The target was the UPF0235 protein GCM10007047_12770 from Cerasicoccus arenae: MALMIRIFASPKASRTEIAGWQEDTLKVRIAAPPVDGQANTELVKFLAKHLGLPKRAVTIVSGEGGRRKVIAVEEMSTTELMAKLPPR

The starting binder was a nanobody: QVQLVETGGGLVQAGGSLRLSCVASGGTFSIYNAGWFRQAPGKERDFVAGIYWEGGSTYYQDSVKGRFTISRDNAKNTVYLQMNSLKPEDTAVYYCKAAIVLNPEDDDLEVVWGRGTLVTVSS

Predicted starting complex, target first:
């Protein structure tokens, strides 16, 4: 069963990092340009590493071309996921 | 093949303490992060505590904050869980999990689980 996270992605940052929540959306700064899928690749790599998961467990399921995305996270419970993300 | 082996489980009275250990071994690897999970009778396995190997940042399920402390020994590929002020609700099989890097040129992770160690907290 996959968990869904709404993401607002800000490319061209100096470093990739979670920047907290805005309502139900997790803000993530991305140290990559928004070209040729580079920002999406960096986002998936960063989230998989941050969550301690293989990259296959983290997929963009909507918003590949936009800043607002939905990410599916597999192989993780809600309790673990929320413990690794900032509090709301 | 990387294996995780938990030790330190047992029977303890409420209010008591136990320290769990989890040793990772087998082949060439580095640990990216590790954590403890538990499965109580009739429940699904759930997260307890985790630690990132670089920097040593820790994170906990709310119900164990202030009572449990996760730590690691980099040289021994070992993660620990110090459990204080134990309650009967903490009774479960405790599992170690690690996310590891087998190939440092590959930026992907593999997840490995231990076989578990039983903790019983009696009233």

The site comprised two helical stretches of the target and their adjoining loops. The nanobody's CDR1 and much of CDR3 met the lysine-rich stretch from Lys45 to Lys55, while CDR2 and framework residues reached the other, around Thr79, Glu80, Ala83 and Lys84. Numbering is sequential along each chain, not by an antibody scheme, and every mutation belongs to the binder. All structures and binding changes here were predicted by computation, not observed in experiments. Each variant was built on the incumbent, the best design up to that point, and compared with it.

The first variant was Tyr59Phe + Asp108Gly. Tyr59 in CDR2 had rested on target Ala83 and Lys84, and Asp108 in CDR3 had hydrogen-bonded to the backbone of target Lys55. Computed binding went down sharply, and no reliable complex emerged. The missing aspartate or a more flexible CDR3 may have been responsible, but the two mutations were not separated.

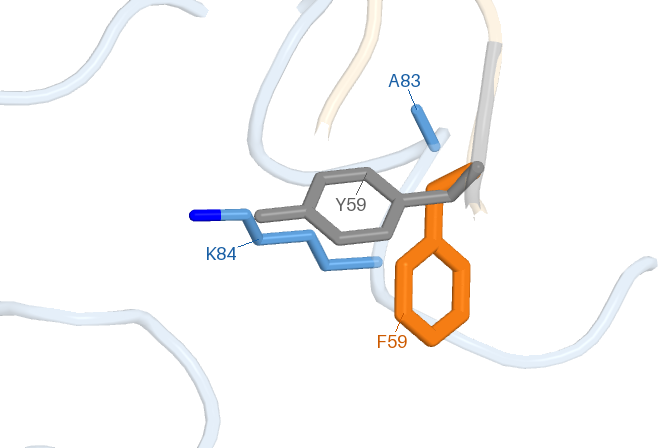
Tyr59Phe beside target Ala83 and Lys84, with the old side chain gray, the new one orange and target residues blue. In every panel, a dashed line is a polar contact in that particular model; the discussion ignores those that don't recur across predictions.

Asp107Lys reversed a CDR3 charge that had formed a salt bridge with target Lys45. It sent computed binding far down and left the docking uncertain. A lysine facing this lysine-rich patch probably replaced attraction with repulsion.

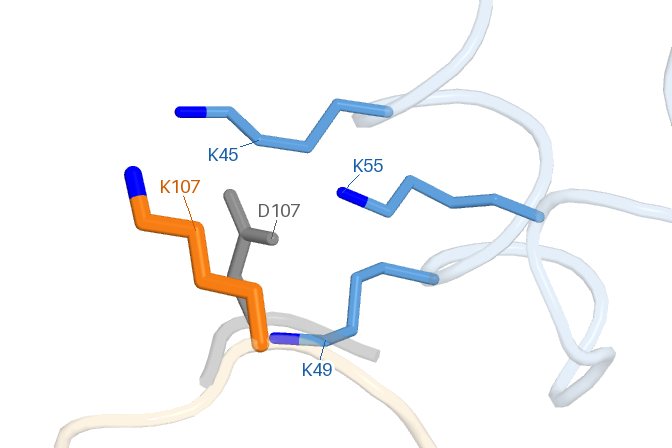
Asp107Lys overlaid on the incumbent's pose, near target Lys45, Lys49 and Lys55.

Tyr52Pro + Val111Tyr replaced a CDR2 tyrosine hydrogen-bonded to the backbone of target His50 and a CDR3 valine that grazed target Gly52 and Pro54. Computed binding went down steeply, with no dependable structure to inspect. Proline may have distorted CDR2, or the new tyrosine may have fitted poorly.

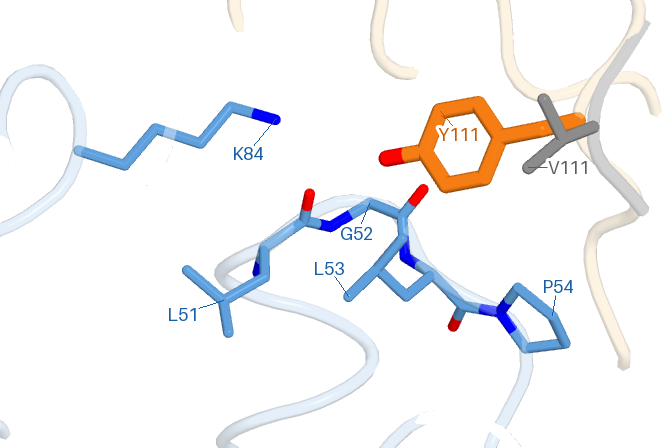
Val111Tyr overlaid on the incumbent's pose, near target Gly52, Leu53 and Pro54.

Asn33Tyr + Tyr52Arg + Glu54Ser changed the same tyrosine, a CDR2 glutamate with no steady partner, and a CDR1 asparagine that brushed target His50, Leu51, Gly52 and Lys84. Computed binding went far down, and the nanobody could not be placed reliably. One possibility was that binder position 33 had too little room for a ring.

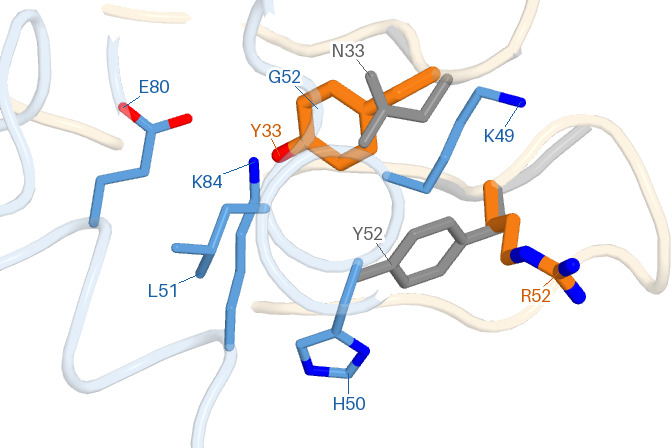
Tyr52Arg and Asn33Tyr overlaid on the incumbent's pose, near target His50, Gly52 and Lys84.

Lys97Arg + Asp107Tyr + Leu109Glu altered CDR3. Lys97 and Asp107 had formed salt bridges with target Glu80 and Lys45, respectively, while Leu109 lay against target Lys49, Gly52 and Leu53. Computed binding went down heavily. No trustworthy arrangement emerged, but removing a salt bridge and putting charge into a nonpolar contact were both plausible costs.

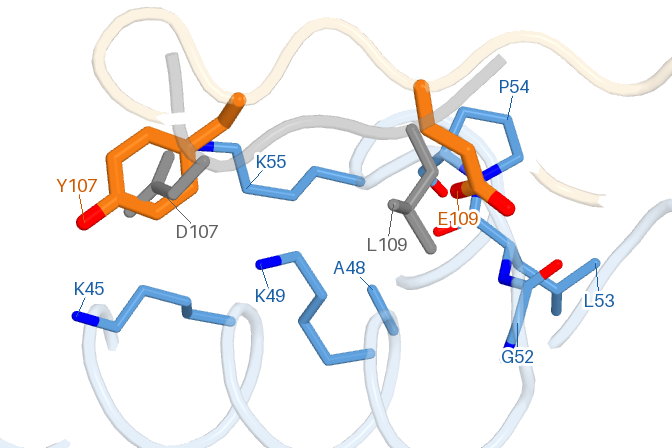
Leu109Glu and Asp107Tyr overlaid on the incumbent's pose, near target Lys45, Lys49 and Leu53.

Ala99His enlarged a CDR3 residue that sat against target Gly52. This alone took computed binding far down and left the complex ill-defined. Because glycine lets a partner approach its backbone closely, there was probably no space for histidine.

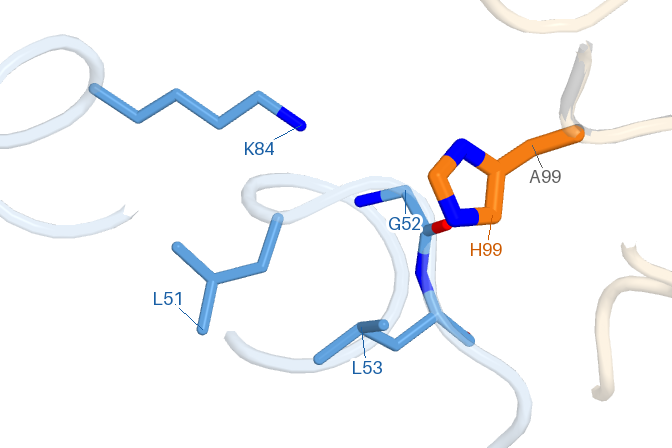
Ala99His overlaid on the incumbent's pose, near target Leu51, Gly52 and Leu53.

Tyr32Phe + Tyr52Arg + Tyr59Leu exchanged three tyrosines. Tyr32 in CDR1 had touched target Lys49 and hydrogen-bonded to its backbone, while the others met target His50, Ala83 and Lys84. Computed binding held about level, and the starting design remained the incumbent. Phe32 kept the packing without the hydrogen bond, and Arg52 and Leu59 made only glancing contacts, suggesting that none of these tyrosines was indispensable.

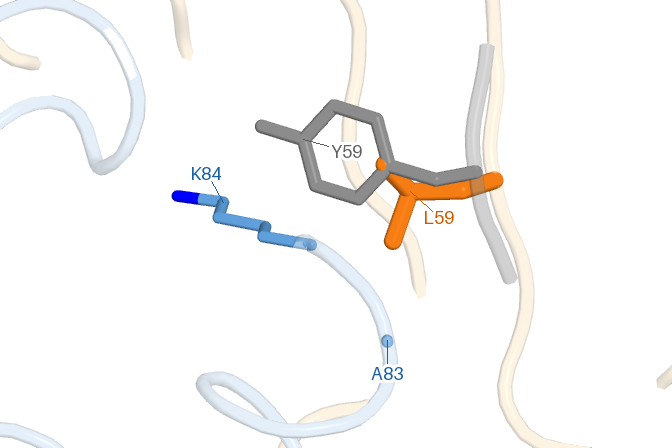
Tyr59Leu beside target Ala83 and Lys84.

In Tyr32Trp + Tyr52Leu + Leu109Met, the outgoing residues had together covered target Lys49, His50, Gly52 and Leu53. Computed binding was essentially unchanged, so the variant was not kept. The replacements preserved most of the packing but lost both tyrosine hydrogen bonds. Target Lys49 gained a backbone hydrogen bond from binder Asn33 and a salt bridge with binder Glu54, which may have compensated.

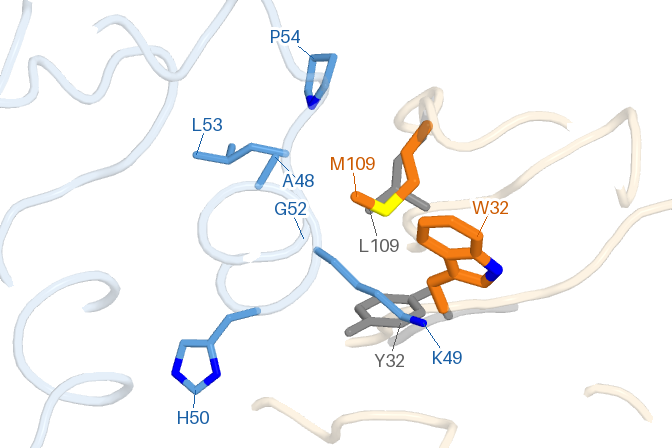
Leu109Met and Tyr32Trp beside target Lys49, Gly52 and Leu53.

Asn33Glu placed an acid where asparagine had lightly touched target His50 through Gly52, and Lys84. Computed binding went up, and this variant became the incumbent. Glu33 formed a salt bridge with target Lys84, which apparently outweighed both the nearby negative charge of target Glu80 and the loss of packing between binder Tyr52 and target His50.

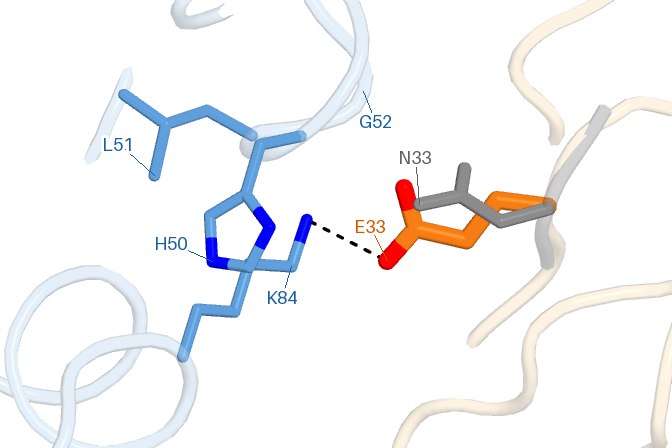
Asn33Glu beside target His50, Leu51, Gly52 and Lys84.

Tyr32Leu + Tyr59Glu replaced the tyrosine on target Lys49 and the one on target Ala83 and Lys84, which now also hydrogen-bonded to that Lys84. Computed binding went down sharply. Leu32 lacked the backbone hydrogen bond, Glu59 retained only target Ala83, and binder Asp107 switched from target Lys45 to Lys55. Lost contacts and another acid near target Glu80 could both have contributed.

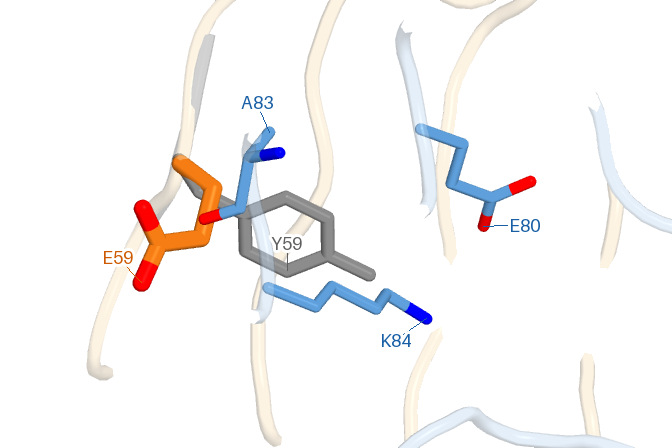
Tyr59Glu beside target Glu80, Ala83 and Lys84.

Tyr59Asp + Asp107Ala removed the ring on target Ala83 and Lys84 along with the acid paired with target Lys45. Computed binding went a long way down, and the docking became unreliable. Weakening both ends of the interface at once was a likely cause.

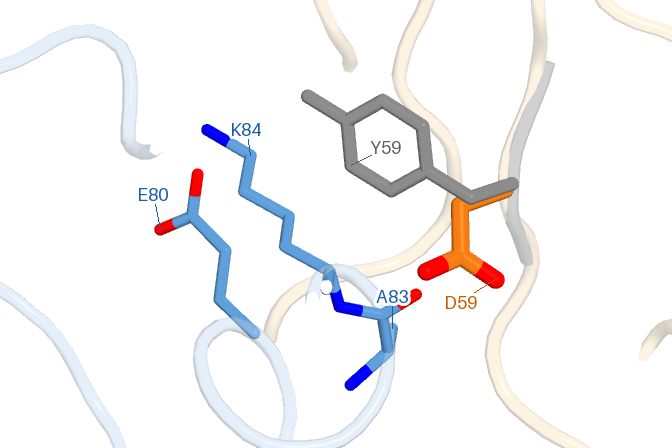
Tyr59Asp overlaid on the incumbent's pose, near target Glu80, Ala83 and Lys84.

Tyr59Phe + Leu109Phe deleted the hydroxyl bonded to target Lys84 and enlarged the residue on target Lys49, Gly52 and Leu53. With this pair, computed binding went down. Both phenylalanines kept their predecessors' packing partners, so the cost may have been the lost hydrogen bond or a poorer fit at binder position 109.

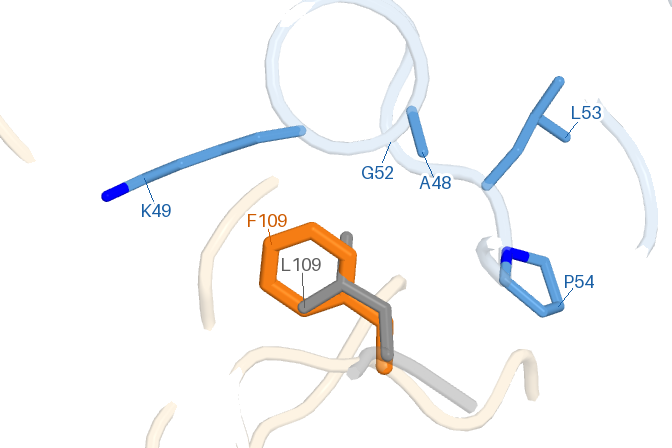
Leu109Phe beside target Lys49, Gly52 and Leu53.

Tyr32His + Tyr52Gln substituted smaller polar residues for the tyrosines bonded to the backbones of target Lys49 and His50. Computed binding went up, and both mutations joined Glu33 in the incumbent. His32 preserved the hydrogen bond and packing, Gln52 only skimmed target His50, and Glu33 settled against target Gly52. A closer fit of CDR1 may have helped, even though binder Tyr59 lost its hydrogen bond.

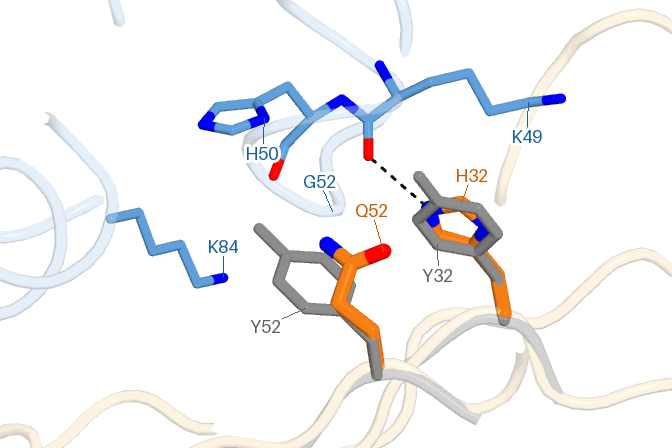
Tyr32His and Tyr52Gln beside target Lys49, His50 and Gly52.

Asp107Gly + Asp108Gly removed the CDR3 side chains at target Lys45 and Lys55. Computed binding went down. Neither glycine held a steady contact, suggesting that the aspartates had helped to anchor the loop.

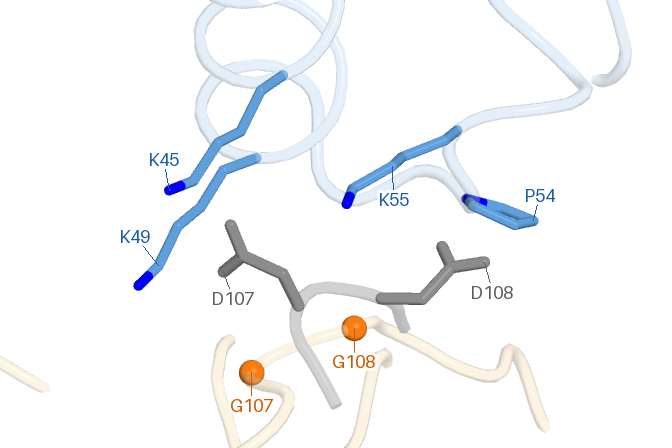
Asp107Gly and Asp108Gly beside target Lys45, Lys49 and Lys55.

Ala34Met + Ile100Val + Val111Leu changed two residues without steady target contacts, in CDR1 and CDR3, and the valine that just reached target Gly52 and Pro54. Computed binding went up, and all three were carried forward. Leu111 now rested on target Pro54, while Met34 and Val100 still had no steady partner. Leucine's longer reach was the simplest explanation, although the other two might have shaped the loops.

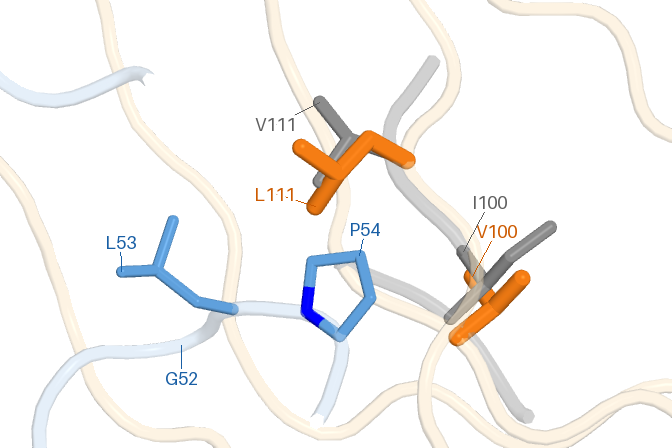
Val111Leu and Ile100Val, with target Gly52, Leu53 and Pro54.

His32Tyr + Leu111Phe replaced the histidine bonded to target Lys49 and the leucine on target Pro54. The combination brought computed binding down. Tyr32 kept the backbone bond, and Phe111 spread across target Leu53, Pro54 and Glu75. Meanwhile, binder Glu33 and Ala99 lost their packing against target Gly52, and binder Lys97 lost its salt bridge, as though the added bulk had shifted the nanobody.

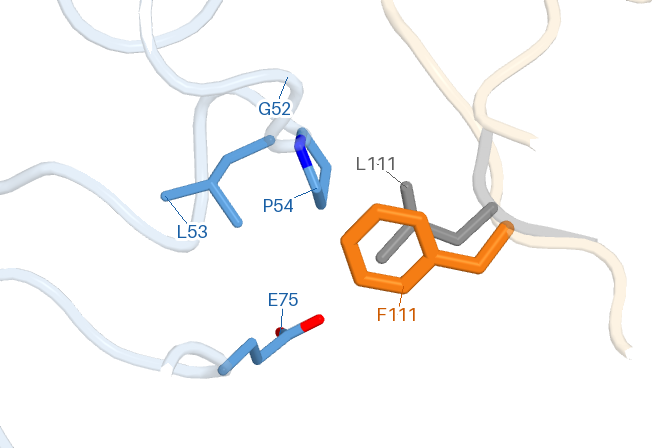
Leu111Phe beside target Gly52, Leu53, Pro54 and Glu75.

Glu54Ser + Asn103Asp + Glu105Asp involved CDR2 and CDR3 residues with no lasting hold on the target. Computed binding scarcely moved, and the incumbent stayed. The replacements found no partners either, which probably explained the tolerance.

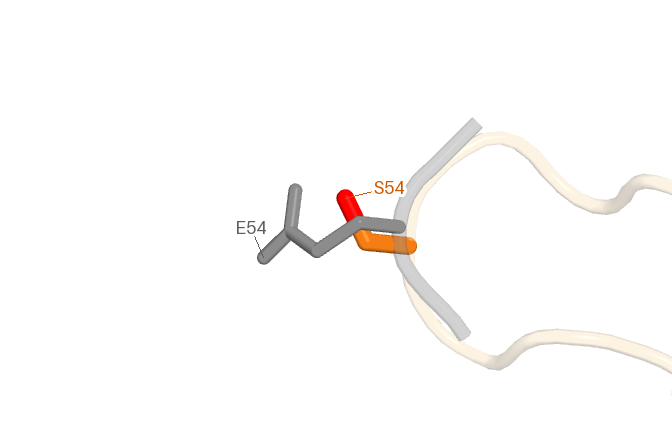
Glu54Ser, with no target residue close enough to draw.

Leu111Phe alone again replaced the leucine on target Pro54. Computed binding stayed about the same, and leucine was retained. The ring added target Leu53 and Glu75, with the same losses elsewhere as in His32Tyr + Leu111Phe, so this trade appeared roughly even. The comparison pointed to His32Tyr as the costly member of that pair, although the contacts did not show why.

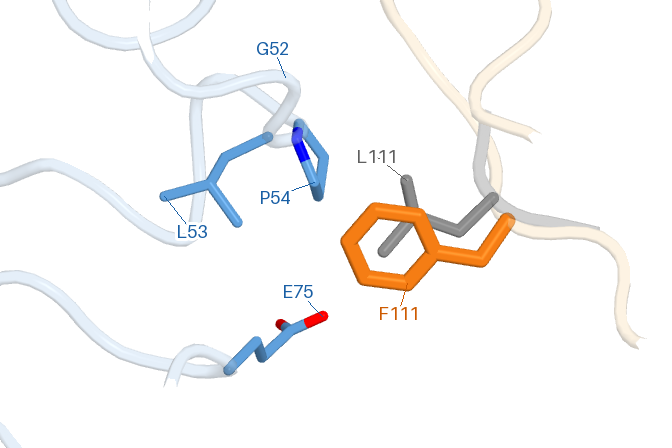
Leu111Phe as a single mutation, beside target Leu53, Pro54 and Glu75.

Glu33Tyr + Lys97Pro + Asp108Glu changed the salt-bridge partners of target Lys84 and Glu80 and the residue bonded to the backbone of target Lys55. Computed binding went down steeply, leaving no credible complex. Removing both charge pairs, crowding binder position 33 and constraining the base of CDR3 with proline were all possible causes.

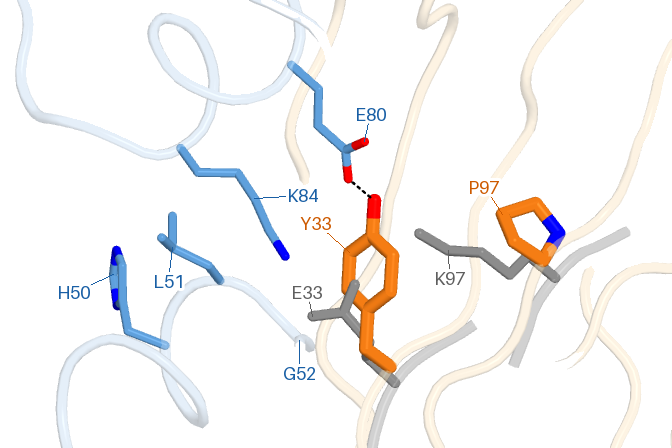
Glu33Tyr and Lys97Pro beside target Gly52, Glu80 and Lys84.

The best design overall carried Tyr32His + Asn33Glu + Ala34Met + Tyr52Gln + Ile100Val + Val111Leu. Its computed binding had gone far up from the start, and its interface was predicted with confidence.

Its sequence was: QVQLVETGGGLVQAGGSLRLSCVASGGTFSIHEMGWFRQAPGKERDFVAGIQWEGGSTYYQDSVKGRFTISRDNAKNTVYLQMNSLKPEDTAVYYCKAAVVLNPEDDDLELVWGRGTLVTVSS

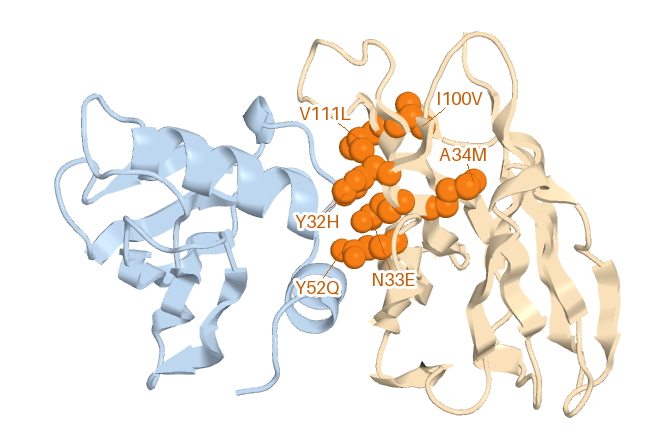
The final complex, with the target pale blue, the binder pale orange and side chains that differ from the start as orange spheres.

Taken together, the predictions favored a binder that met the target's lysines with well-placed acids: Glu33 opposite target Lys84, Asp107 opposite target Lys45 and Lys49, and Asp108 at the backbone of target Lys55. Single mutations supported the first two. Along the target's Gly52 to Pro54 loop, they favored nonpolar side chains of matched size, with a small Ala99 and leucines at binder positions 109 and 111. Histidine appeared preferable to tyrosine at binder position 32, against target Lys49, whereas binder position 52 accepted several side chains.

On the other helix, the favored design kept Tyr59 over target Ala83 and Lys84, and Lys97 paired with target Glu80. Framework residues Phe37, Asp46, Phe47 and Gln61 completed that side of the interface but were never varied. The predictions argued most directly against a positive charge at binder position 107 and bulk at 99. With less certainty, because the mutations came in combination, they also disfavored tyrosine at 33, acids at 59 or 109, proline at 52 or 97, and glycine in place of the aspartates at 107 and 108.